# Side-chain substitutions in a nanobody directed at a Crb2 Tudor domain-containing protein

The target, a DNA repair protein Crb2 Tudor domain-containing protein from Planctomycetia, is represented by this sequence: MLRFLMLSMALLTTTSSMAADFEVGDSVLALWAPDNAFFVGTIVERSTTGYSIVFEDGDTATVAAAQVRKNDIKVDSKVMARWKDGSFYPGTVAKVVGRALYIHYDDGDKGWAPWSWIAVK

The starting binder is a 124-residue nanobody: QVQLVESGGGLVQAGDSLTLSCAASGRIDSTYAFGWFRQHPGKEREFVASILWSSGYTYYADSVKGRFTISRDDVKNMVYLQMNSLKPEDTAVYYCAAGRSRLSLIVPENYDYWGQGTQVTVSS

Predicted structure:
Amino acid sequence: MLRFLMLSMALLTTTSSMAADFEVGDSVLALWAPDNAFFVGTIVERSTTGYSIVFEDGDTATVAAAQVRKNDIKVDSKVMARWKDGSFYPGTVAKVVGRALYIHYDDGDKGWAPWSWIAVK
Amino acid sequence: QVQLVESGGGLVQAGDSLTLSCAASGRIDSTYAFGWFRQHPGKEREFVASILWSSGYTYYADSVKGRFTISRDDVKNMVYLQMNSLKPEDTAVYYCAAGRSRLSLIVPENYDYWGQGTQVTVSS
């Protein structure tokens, strides 16, 4: 009876590792704390405390593993996208062509944006 | 806390150039964006230009694009606005601002720190 409980506890401890969820070079969505929003970046270092990120706009941050998501932005994704006035507005991804996205903004405007102009709430 | 002091304003003729400076001091780090705003007589502050400190990426209002250049000196903690081909409609008080928001660089309320302003007057 006691040996069953110890086996169950051992099995639970082997599946909890979060190490190596992302690798150096991965394209990710990482939290920018001042906006409470995720921006596109690249993992450039792993550490015991999380990941070092270089964002598409050149900013950097060190973030915890929980503050990094897979970059799964694709056609039909809901995003915040920068407009030519420098601010971000809600829209939907209509096309992805290499380093560029075509955005249908919720207000009816449309335009191409680079990855540095993309965020997710 | 960050403190910002503008300088370099003055009276110039249409077509002239002028460089504004913003001296930043205090607890500055690479997460800041710095912006220039201007306030025309009787109007609200409007966005002119911004620079992300760490990357050096810049953004401009349409009315100044091609004429104004924002830059920084990270050794001296200075932000500059080079204003070329000045027009009478550029007459305003120019303010330096600093904040950490990336979602809205054009909204004054998203900037946490402000200088006292420097007057630019462009006569025709």

The target site combines aromatic residues (W32, F39, F88) with acidic ones (D35, D57, D59, D85), and the binder approaches it with all three CDR loops. Numbering is sequential along each chain, not by an antibody scheme. All structures and binding effects are computed estimates that await experimental confirmation. Each variant is compared with the template, the best design up to that point.

## L to I at position 52, S to D at 54 and S to D at 104

In CDR2, L52 grazes target D57 and D59, while S54 hydrogen-bonds to D59. In CDR3, S104 hydrogen-bonds to target S87. The variant is predicted to be a severely compromised binder. It has no reliable pose to inspect, but a carboxylate at 54 would plausibly repel target D59.

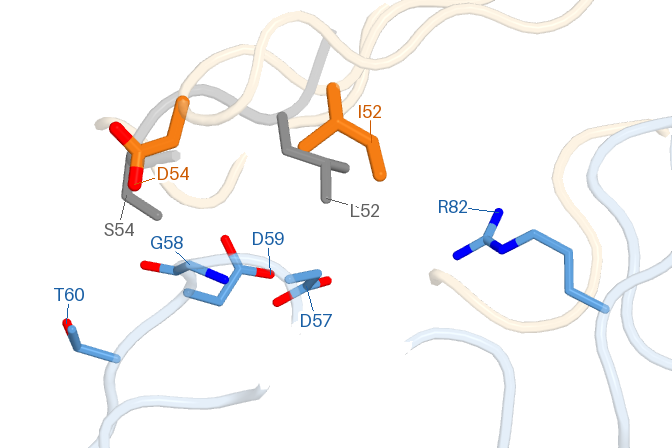
S to D at 54 and L to I at 52 near target D57 and D59, with old side chains gray, new ones orange and target residues blue. Throughout, dashed lines are the polar contacts of just the one model drawn; the description keeps to bonds found in a majority of the models.

## R to F at position 102, L to A at 103 and L to Y at 105

Within CDR3, R102 lies against target W32 and F39 and forms a salt bridge with D59. L103 rests on target D35, F39 and F88, while L105 is peripheral. These substitutions appear highly unfavorable to predicted binding. No dependable pose emerges, perhaps because both the charge at 102 and the nonpolar bulk at 103 are gone.

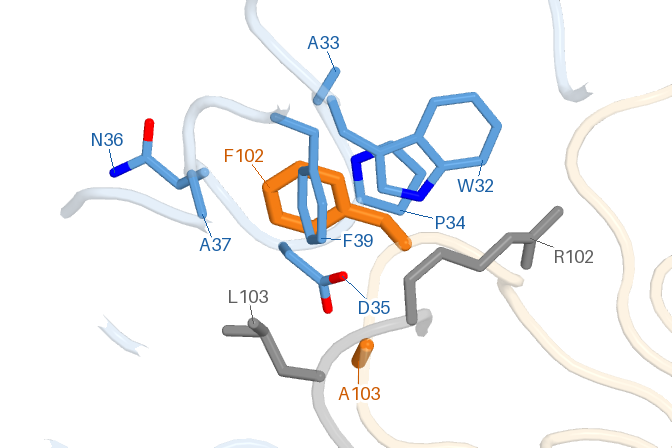
R to F at 102 and L to A at 103, overlaid on the template's pose near target W32, D35 and F39.

## R to K at position 102 and L to Q at 105

Binder R102 spans aromatic and acidic target residues, while L105 skims target R82, G86 and S87. This variant is predicted to bind more avidly than the template and replaces it. K102 keeps the aromatic contacts and pairs with target D57 as well as D59, whereas Q105 remains marginal. Lysine's compact ammonium group may fit better between the carboxylates, although its effect is not isolated.

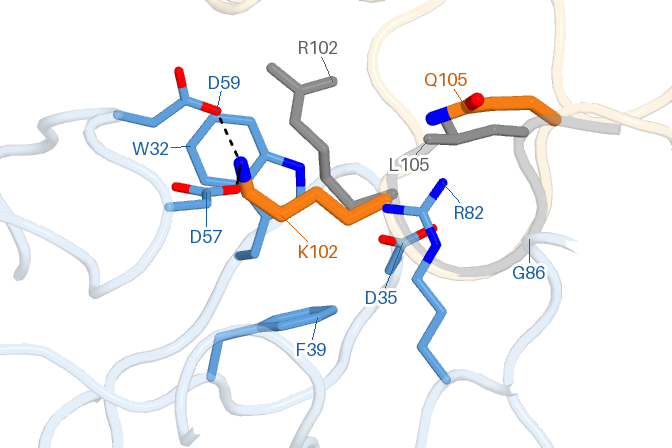
R to K at 102 and L to Q at 105, with target W32, F39, D57, D59 and R82.

## L to Q at position 52 and Y to Q at 59

In the template's CDR2, L52 has no persistent contact, and Y59 lies against target D85 and G86. The substitutions are expected to raise affinity, and both are carried forward. Q52 hydrogen-bonds to target D57, while Q59 retains contact with G86. An amide probably suits the acidic surface beside position 52 better than a hydrocarbon does.

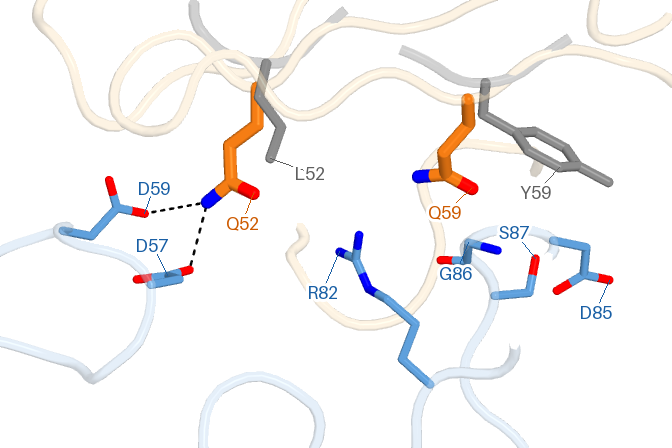
Y to Q at 59 and L to Q at 52, with target D57, D59 and G86.

## Y to Q at position 57, K to Q at 102 and L to Y at 103

Y57 of CDR2 leans on target R82, K102 bridges target D57 and D59, and L103 meets target F39 and F88. The variant behaves computationally as a much poorer binder, without a credible pose. Neutral glutamine cannot form salt bridges, a likely cost, though either accompanying substitution could contribute.

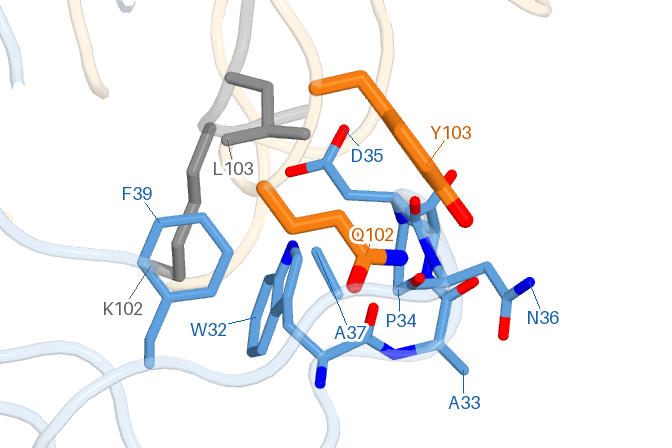
K to Q at 102 and L to Y at 103, overlaid on the template's pose near target W32, D35 and F39.

## S to T at position 54 and S to H at 101

Binder S54 hydrogen-bonds to target D59, and S101 in CDR3 to target D35. The pair seems favorable to modelled binding and enters the template. Both bonds survive, while T54 adds contact with target G58 and H101 reaches the backbone of target P34. Binder Y57 also gains a hydrogen bond to target W117. The slightly larger polar side chains may extend the interface without sacrificing existing partners.

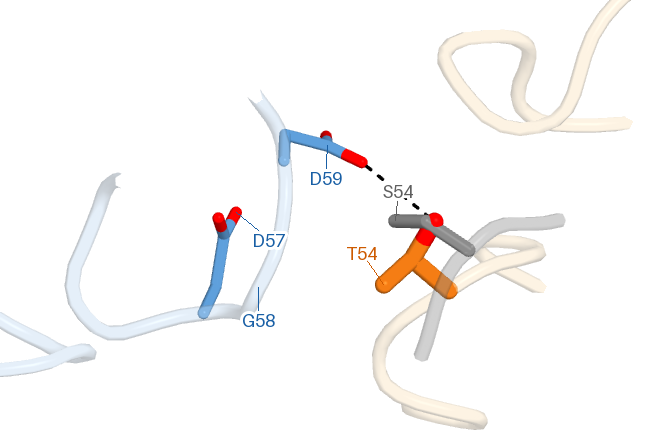
S to T at 54, with target D57, G58 and D59.

## T to I at position 54 and L to I at 103

Binder T54 hydrogen-bonds to target D59, and the backbone of L103 pairs with that of target F88. The variant is predicted to bind less avidly than the template. Both isoleucines maintain packing, but those hydrogen bonds disappear, as does the one from binder Q52 to target D57. Position 54 has lost its hydroxyl, and branching near the backbone may hinder pairing at 103.

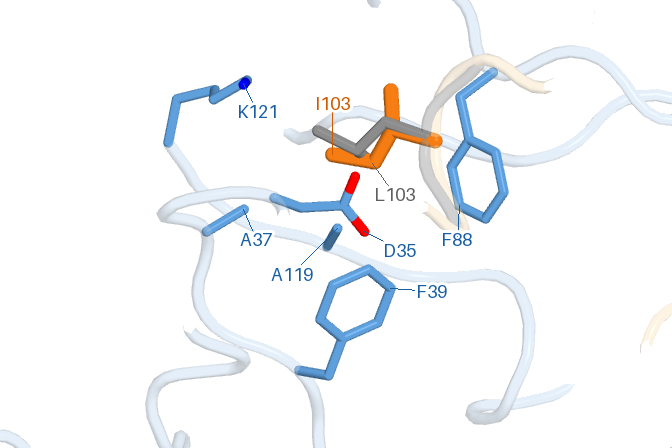
L to I at 103, with target D35, F39 and F88.

## T to N at position 31 and G to S at 99

T31 in CDR1 rests against target W32, while G99 in CDR3 has no lasting contact. The substitutions are expected to lower affinity. N31 still meets W32 and S99 stays unengaged. Despite gains elsewhere, binder Y57 and H101 lose their hydrogen bonds to target W117 and P34, respectively. Replacing a flexible glycine may reshape CDR3.

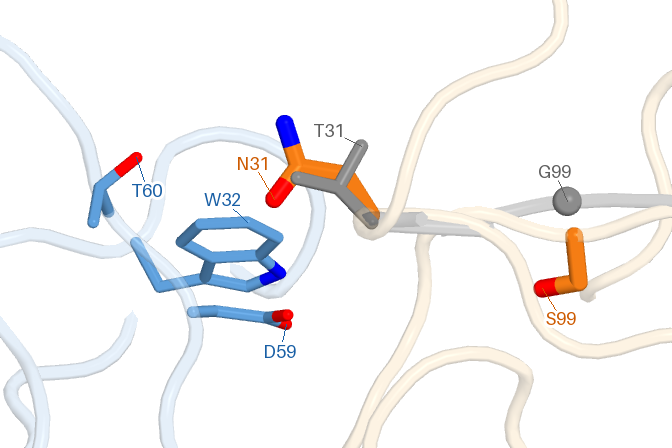
T to N at 31 and G to S at 99, with target W32, D59 and T60.

## T to F at position 31 and L to H at 103

Binder T31 adjoins target W32, and L103 sits against target F39 and F88. The variant is modelled as a far weaker binder, with no trustworthy pose. Polar histidine may suit the aromatic patch poorly, or phenylalanine may crowd position 31.

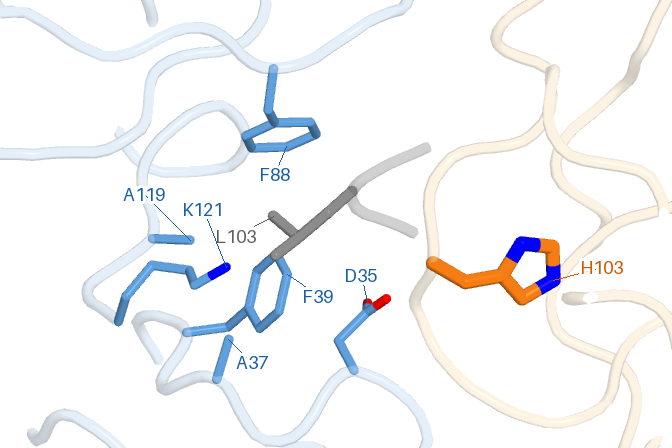
L to H at 103, overlaid on the template's pose near target D35, F39 and F88.

## T to K at position 31 and L to M at 103

The same residues, T31 beside target W32 and L103 beside target F39 and F88, now give way to long, flexible side chains. This combination appears strongly unfavorable to predicted binding. M103 keeps its backbone bonds and extends to target M80, A119 and K121, but K31 leaves W32 and only brushes target D59 and T60. The loss at 31 may outweigh the added packing.

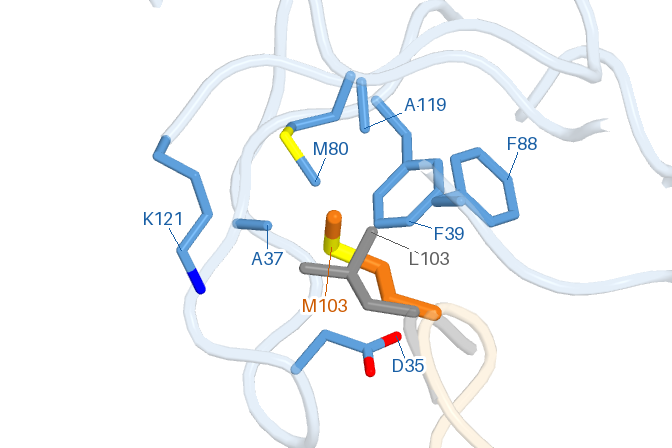
L to M at 103, with target F39, M80, F88, A119 and K121.

## T to N at position 31, T to S at 54 and G to S at 99

Binder T31 touches target W32, T54 engages target G58 and D59, and G99 has no steady partner. The variant is predicted to bind less well than the template. N31 and S54 gain hydrogen bonds to the backbones of target T60 and D57, respectively, yet the bonds to target W117 and P34 again vanish. This recurrence casts suspicion on S99, though it never appears without N31.

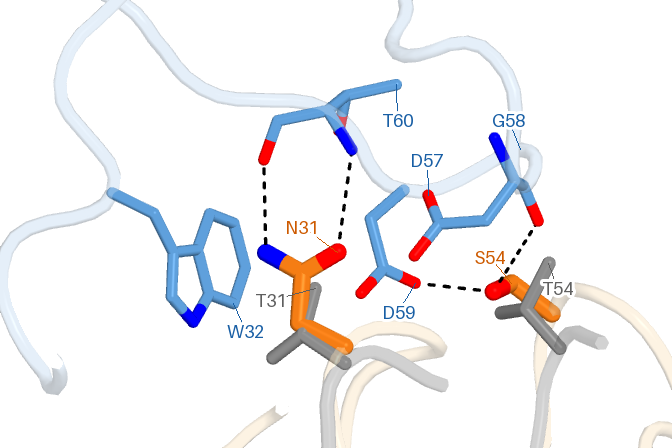
T to S at 54 and T to N at 31, with target W32, D57, D59 and T60.

## S to N at position 30 and K to I at 102

S30 in CDR1 only grazes target D59, whereas K102 forms salt bridges with target D57 and D59. The substitutions are expected to lower affinity sharply, and no convincing pose results. As with phenylalanine and glutamine at 102, loss of the positive charge is the likeliest explanation.

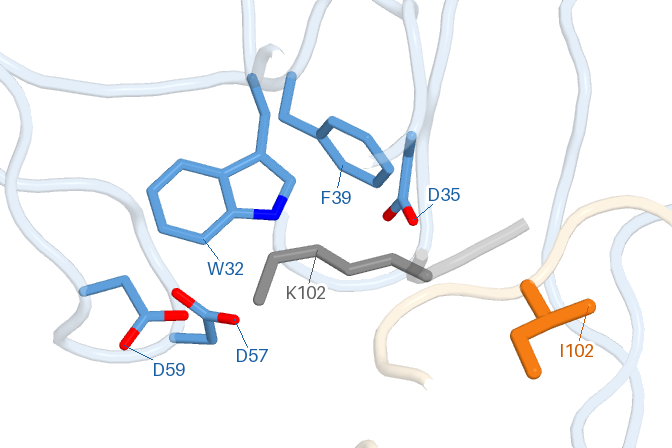
K to I at 102, overlaid on the template's pose near target W32, F39, D57 and D59.

## T to R at position 54 and L to F at 103

Binder T54 hydrogen-bonds to target D59, and L103 contacts target D35, F39 and F88. The variant is computed to be roughly equivalent to the template, which is retained. R54 forms a salt bridge with D59, and F103 additionally reaches target A37, M80 and A119. These gains may be offset by hydrogen bonds lost between binder Q52 and target D57, and between binder Y57 and target S116 and W117.

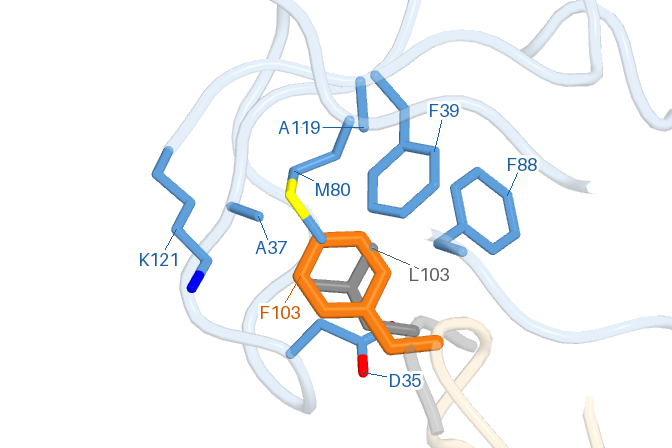
L to F at 103, with target A37, F39, M80, F88 and A119.

## T to N at position 31, T to N at 54 and I to N at 106

Binder T31 meets target W32, T54 meets target G58 and D59, and I106 in CDR3 skims target S87. The combination seems favorable to predicted binding and becomes the template. N31 keeps W32 and hydrogen-bonds to the backbone and side chain of target T60. N54 bonds to D59 and the G58 backbone, while N106 stays peripheral. The amides at 31 and 54 probably complement this polar stretch. N31 here accompanies G99, further suggesting that S99 was the earlier liability.

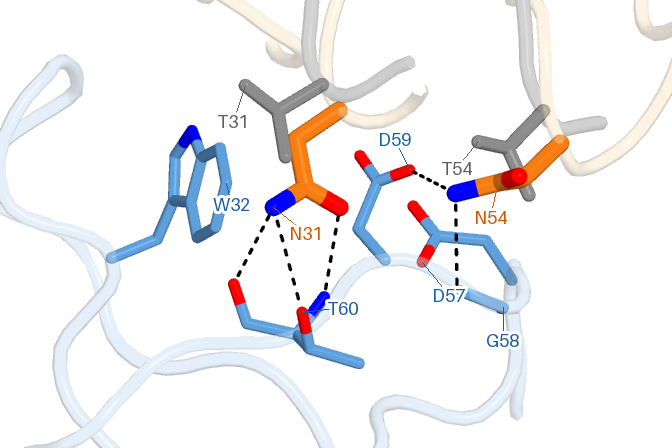
T to N at 31 and T to N at 54, with target W32, G58, D59 and T60.

## N to R at position 31, Y to V at 57 and N to D at 106

Binder N31 engages target W32, D59 and T60, Y57 lies against target R82 and hydrogen-bonds to S116 and W117, and N106 is marginal. The variant is predicted to bind far less avidly than the template and lacks a reliable pose. Arginine may be too large at 31, and valine lacks tyrosine's reach and hydroxyl.

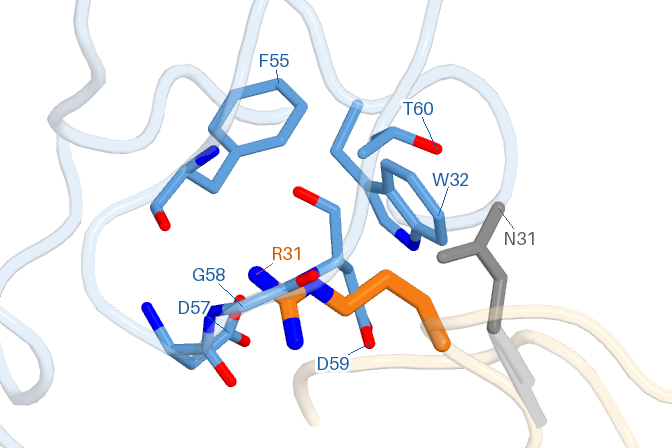
N to R at 31, overlaid on the template's pose near target W32, D59 and T60.

## The resulting design and the preferences of the site

The best design carries N31, Q52, N54, Q59, H101, K102, Q105 and N106. Its interface is confidently modelled, and it is predicted to bind far better than the starting nanobody.

Its sequence is: QVQLVESGGGLVQAGDSLTLSCAASGRIDSNYAFGWFRQHPGKEREFVASIQWNSGYTQYADSVKGRFTISRDDVKNMVYLQMNSLKPEDTAVYYCAAGRHKLSQNVPENYDYWGQGTQVTVSS

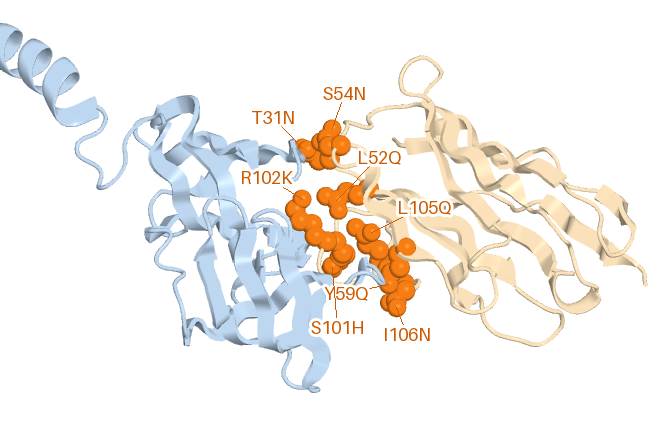
The final complex, with the target pale blue, the binder pale orange and side chains that differ from the start as orange spheres.

Because substitutions always came in groups, individual preferences remain inferences. In CDR3, the predictions favor a cation at 102, particularly lysine, lying against target W32 and F39 and pairing with D57 and D59. Position 103 suits leucine, or possibly phenylalanine, against target F39 and F88 with its backbone bonds intact. Histidine at 101 serves target P34 and D35.

In the other loops, the predictions favor neutral hydrogen-bonding side chains: asparagine at 31 and 54 and glutamine at 52 along target D57 to T60, glutamine at 59 beside target D85 to S87, and tyrosine at 57 against target R82, S116 and W117. They argue against an uncharged residue at 102, bulky residues at 31, aspartate or isoleucine at 54, small, polar or β-branched residues at 103, and replacement of the glycine at 99.